# A helical minibinder against an AB hydrolase-1 domain-containing protein

The starting design is a 94-residue minibinder that rests its first and third helices against an AB hydrolase-1 domain-containing protein.

Target sequence: MGRIMAANDNTGERSGRDARTTRRPLLRAAGTTLIGGGGLAATTGAASAQVDTPDVIEVNDGFFGWSADGSLPVTDELFVFIHGWFGDTTVSSQASTVQNALESGGYTPTESVAIEWPATNVNYLGAESDTEDVGAVVADLVEDFDDAGGGNVRLVGHSLGGRCVYWTATKLGSDSGIETVAGLGTAAHGSEICGEPWNAGLGTACEVRNYHSQNDSMVGSAYGGIGDTALGTDGAGCSPASNYSDVDVTGSVGSHLEYLGDDAVGSDLADAITTGGCE

Starting design: MSRRERRRARELRRFKRFILTLIRLLFYELVKWLFPGDPEGQREVERVFERLLRRFRAKVDSIDESNYDDILDRLQDEFEDVIFLAIREAERRQ

Helix 1 lays nonpolar side chains across the target's Trp85, Phe86, Tyr124 and Met218, and reaches its His256 and Leu257. Helix 3 meets the target loop around Val122 and arginines near the target's N-terminus. All structures and binding effects here are computed, and none has been checked by experiment. Each variant is compared with the parent sequence, meaning the best design so far.

## The hydrophobic center and helix 3

L26V/D77Q/E91V changes binder Leu26, which lies against the target's Trp85, Phe86 and Met218; Asp77, which pairs with target Arg23; and Glu91, which touches target Leu34. Predicted binding is much weaker. Both valines keep the old partners, while binder Asp81 takes over the salt bridge. Valine may fill the aromatic patch less well than leucine, though no swap is tested alone.

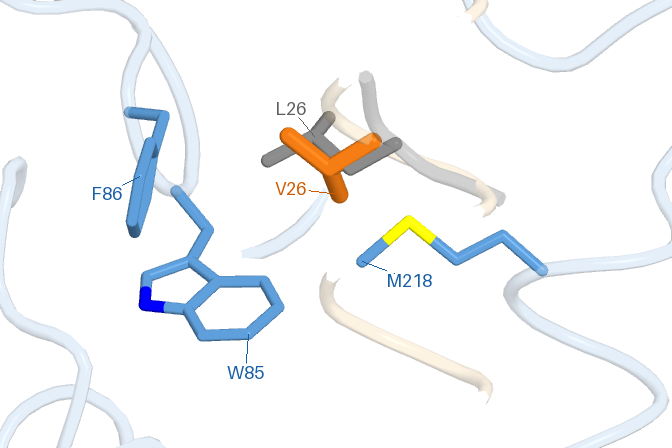
L26V beside Trp85, Phe86 and Met218, with the old side chain gray, the new one orange and target residues blue. Only one of the repeated predictions is pictured each time, with dashes for its possible hydrogen bonds; the description keeps to bonds found in a majority of the models.

In K32A/Q76H/F79Y, the original Lys32 grazes target Ser255, Gln76 hydrogen-bonds to the backbone of target Thr120 and Val122, and Phe79 contacts target Phe86 and Val122. The variant comes out far behind in the prediction, with no reliable placement on the target. Histidine may fail to reproduce glutamine's hydrogen bonds, or the tyrosine hydroxyl may sit poorly among nonpolar neighbors.

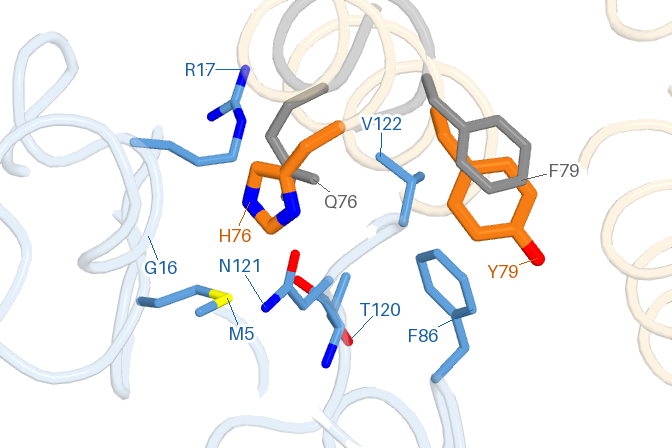
Q76H/F79Y near target Phe86, Thr120 and Val122.

I83Y/Q94N replaces binder Ile83, which rests on target Thr89, and the terminal Gln94, which brushes target Leu34 and Ile35. Predicted binding is essentially unchanged, and the parent sequence stays. Tyr83 adds a hydrogen bond to Thr89, but Asn94 has no lasting contact and the salt bridge to target Arg23 disappears, so gains and losses may cancel.

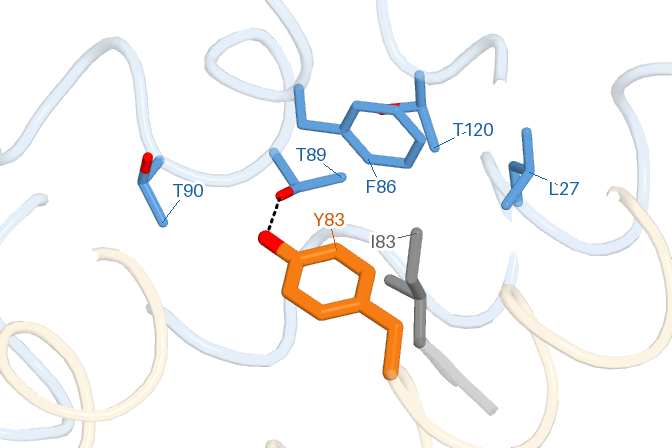
I83Y near target Phe86, Thr89 and Thr90.

D69E/D73E/E91R alters acidic residues on helix 3: Asp69 has no regular partner, Asp73 pairs with target Arg20, and Glu91 touches target Leu34. The prediction puts this variant far behind. Its pose is uncertain, so new contacts cannot be assigned. Reversing a charge near the target's arginine-rich segment is one possible cause.

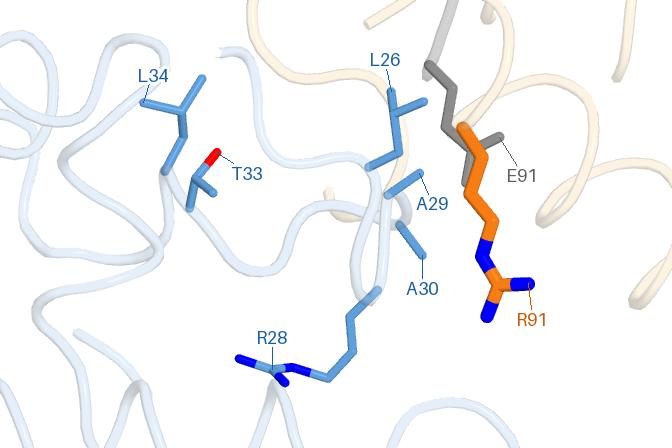
E91R near target Arg28, Ala30 and Leu34.

L26I/Q76L changes the binder leucine on target Trp85, Phe86 and Met218, along with the glutamine bonded to the target's loop backbone. Binding is predicted to be much weaker, and no dependable pose emerges. A leucine side chain cannot make those hydrogen bonds, and isoleucine's different branching may also fit the patch poorly.

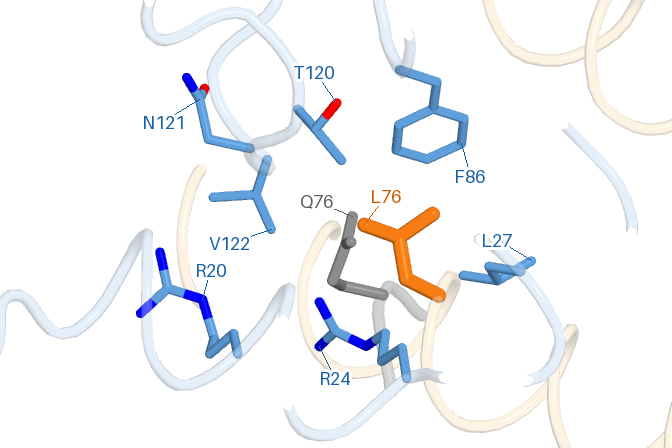
Q76L near target Thr120, Asn121 and Val122.

L22Y/I23R/L34I acts on helix 1, where Leu22 contacts target Trp85, Tyr124 and Ala222, and Ile23 contacts target Trp85 and Val122. Binder Leu34 only skims the target's Thr90 and Leu34. This variant falls far behind in the prediction and cannot be placed with confidence. Burying arginine's charge is a likely cost, and tyrosine may crowd its site.

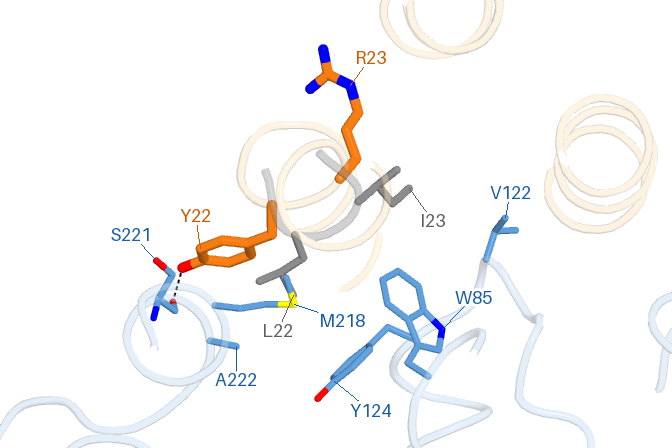
L22Y/I23R near target Trp85, Val122 and Tyr124.

D73T/Q76Y swaps the aspartate paired with target Arg20 and the glutamine bonded to target Thr120 and Val122. Predicted binding is much weaker, with no settled pose. Histidine, leucine and tyrosine at binder position 76 all accompany large losses, which suggests that the glutamine amide matters, although each comes with other swaps.

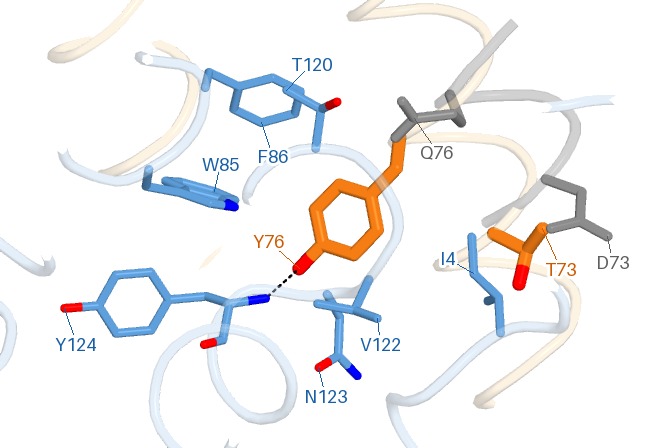
D73T/Q76Y near target Thr120, Val122 and Asn123.

## The interface edges and the Met218 flank

F15L/Q94R changes binder Phe15, which leans on target Leu125, and Gln94, in light contact with target Leu34 and Ile35. Predicted binding is much stronger, and this variant becomes the parent sequence. Leu15 still meets Leu125, Arg94 grazes target Gly37, and binder Leu72 gains target Val122, while binder Pro36 and Glu91 lose contacts. The smaller leucine might let the helices settle better, but these modest changes do not explain so large a gain or show which swap supplies it.

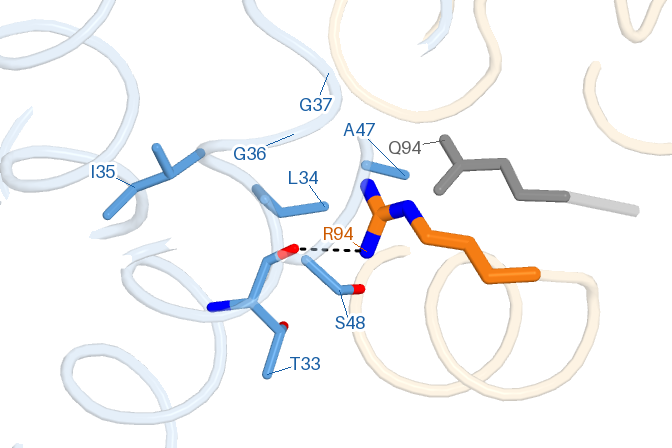
Q94R near target Leu34, Ile35 and Gly37.

T21R/L25F replaces binder Thr21, which has no consistent contact, and Leu25, which sits on target Met218. The variant trails the new parent sequence by a wide margin in the prediction, and its placement is unreliable. Phenylalanine may be too bulky here, or the added arginine may be unfavorable on an already positive helix.

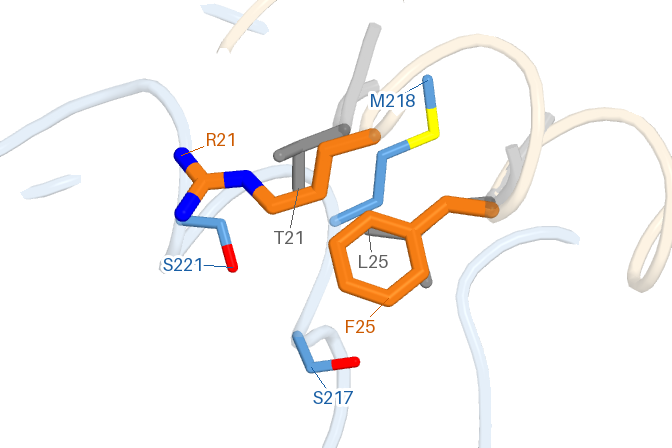
T21R/L25F near target Ser217, Met218 and Ser221.

## The Ser93 helix and the His256 loop of the target

F18W/W33F exchanges aromatic rings. Binder Phe18 touches target Tyr124 and Ala222, while Trp33 hydrogen-bonds to target Ser93 and lies against Thr90, Gln94, Thr97, Leu257 and Leu260. The result is much weaker predicted binding. Trp18 only brushes target Ser221, binder Leu15 leaves target Leu125, and Phe33 gives up the hydrogen bond and the Thr90 and Leu257 contacts. The larger ring at position 18 may unseat that end of the helix.

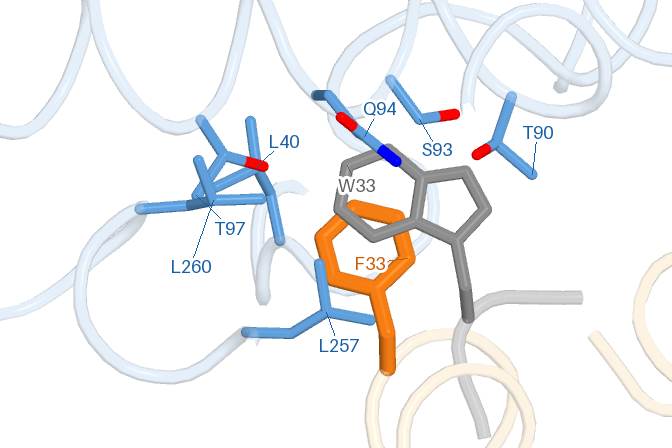
W33F near target Ser93, Gln94, Thr97 and Leu260.

E29D/W33F/F56M combines the same Trp33 swap with changes to binder Glu29, which hydrogen-bonds to target Ser255 and the backbone of His256 and Leu257, and Phe56, a helix 2 residue without a stable target contact. Predicted binding is weaker. Asp29 keeps the bonds to Ser255 and His256 but loses the one to Leu257, Phe33 meets fewer target residues, and binder Leu25 gains target Ser217. The lost bonds may matter, or Met56, still off the interface, may disturb the binder's own packing.

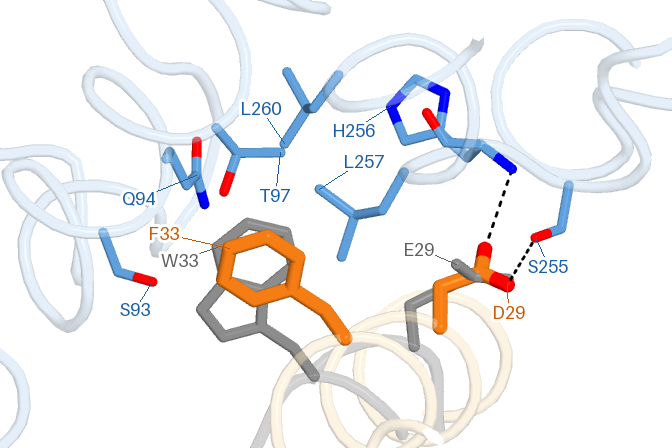
E29D/W33F near target Ser93, Ser255, His256 and Leu257.

In L30Y/P36F/D73Q, the original Leu30 lightly touches target Thr90 and Leu257, Pro36 has no persistent partner, and Asp73 pairs with target Arg17 in this parent sequence. The variant lands far behind in the prediction, without a trustworthy pose. Crowding by tyrosine, loss of the proline's hold on the loop shape and removal of the salt bridge are all plausible causes.

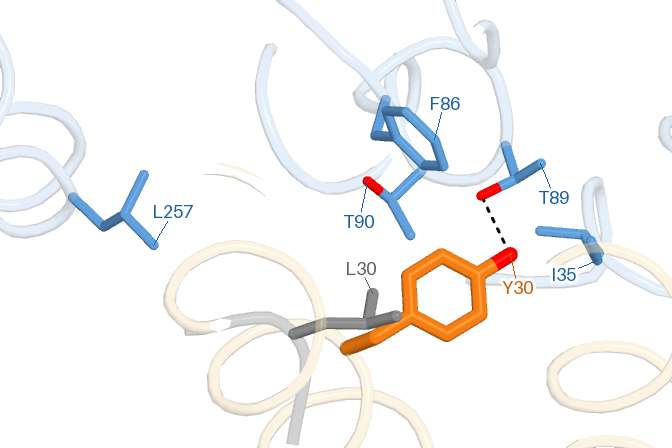
L30Y near target Phe86, Thr90 and Leu257.

L26S/E29I/K32S changes binder Leu26, on target Trp85, Phe86 and Met218, together with Glu29 and Lys32, both now hydrogen-bonded to target Ser255. Predicted binding drops sharply, and the binder's position is unresolved. The swaps probably mismatch both surfaces, offering a small polar group to the hydrophobic patch and a hydrocarbon to the loop's hydrogen-bond donors.

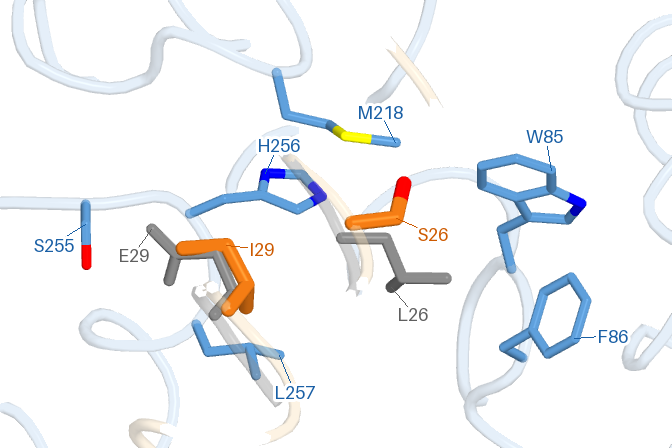
L26S/E29I laid onto the parent sequence's pose, near target Trp85, Met218, Ser255 and His256.

E29D/W33F/R94Q shortens the acid bonded to the target's His256 loop, shrinks the ring beside target Ser93, and returns binder Arg94, which grazes target Gly37, to glutamine. The variant comes out ahead in the prediction and becomes the parent sequence. The pose shifts, with Asp29 bonding to the His256 backbone and Phe33 resting on target Ser93, Gln94, Thr97 and Leu260. Binder Leu25, Leu30 and Glu91 gain target Ser217, Leu257 and Leu34, respectively, while Phe79 loses target Val122. The smaller side chains may allow closer seating, but the same pair falls behind alongside F56M with Arg94 retained, so the outcome appears to depend on position 56, position 94 or both.

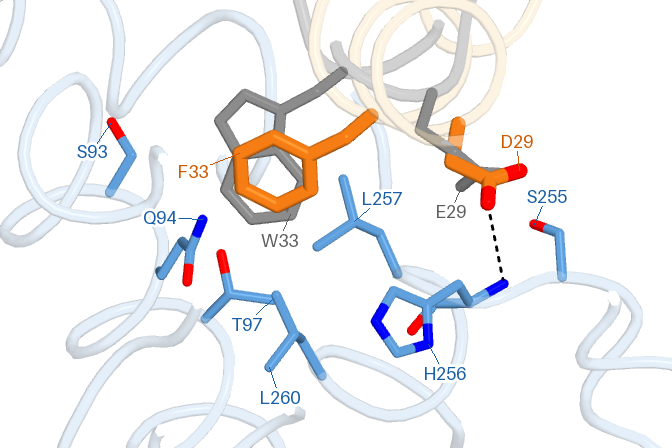
E29D/W33F near target Ser93, Thr97, His256 and Leu260.

## The whole interface

The best design carries F15L/E29D/W33F, with position 94 back to its original glutamine. Its modeled interface is confident, and its predicted binding is much stronger than the starting design's.

Final design: MSRRERRRARELRRLKRFILTLIRLLFYDLVKFLFPGDPEGQREVERVFERLLRRFRAKVDSIDESNYDDILDRLQDEFEDVIFLAIREAERRQ

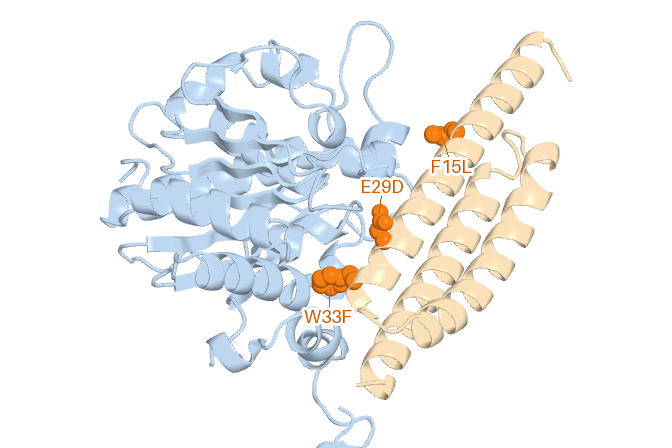
The final complex, with the target pale blue, the binder pale orange and side chains that differ from the start as orange spheres.

The predictions favor a nonpolar helix 1 face, with Phe18, Ile19, Leu22, Ile23, Leu25 and Leu26 covering the target surface around Trp85, Val122, Tyr124 and Met218. On helix 3, Leu72, Leu75, Phe79 and Ile83 extend that packing to target Val122 and Phe86, and position 83 appears to tolerate tyrosine. Polar groups are favored where target loops expose backbone: glutamine at binder position 76 and an acid at 29. Position 33 suits an aromatic ring, with phenylalanine sufficient in the final combination, which also keeps leucine at 15.

Because the swaps come in groups, what to avoid is an inference. The predictions disfavor variants that enlarge binder positions 18, 22, 25 or 30, put charge or polarity at 23 or 26, or trade Leu26 for a beta-branched residue. They also disfavor those that replace Gln76 or alter the helix 3 aspartates near the target's arginines.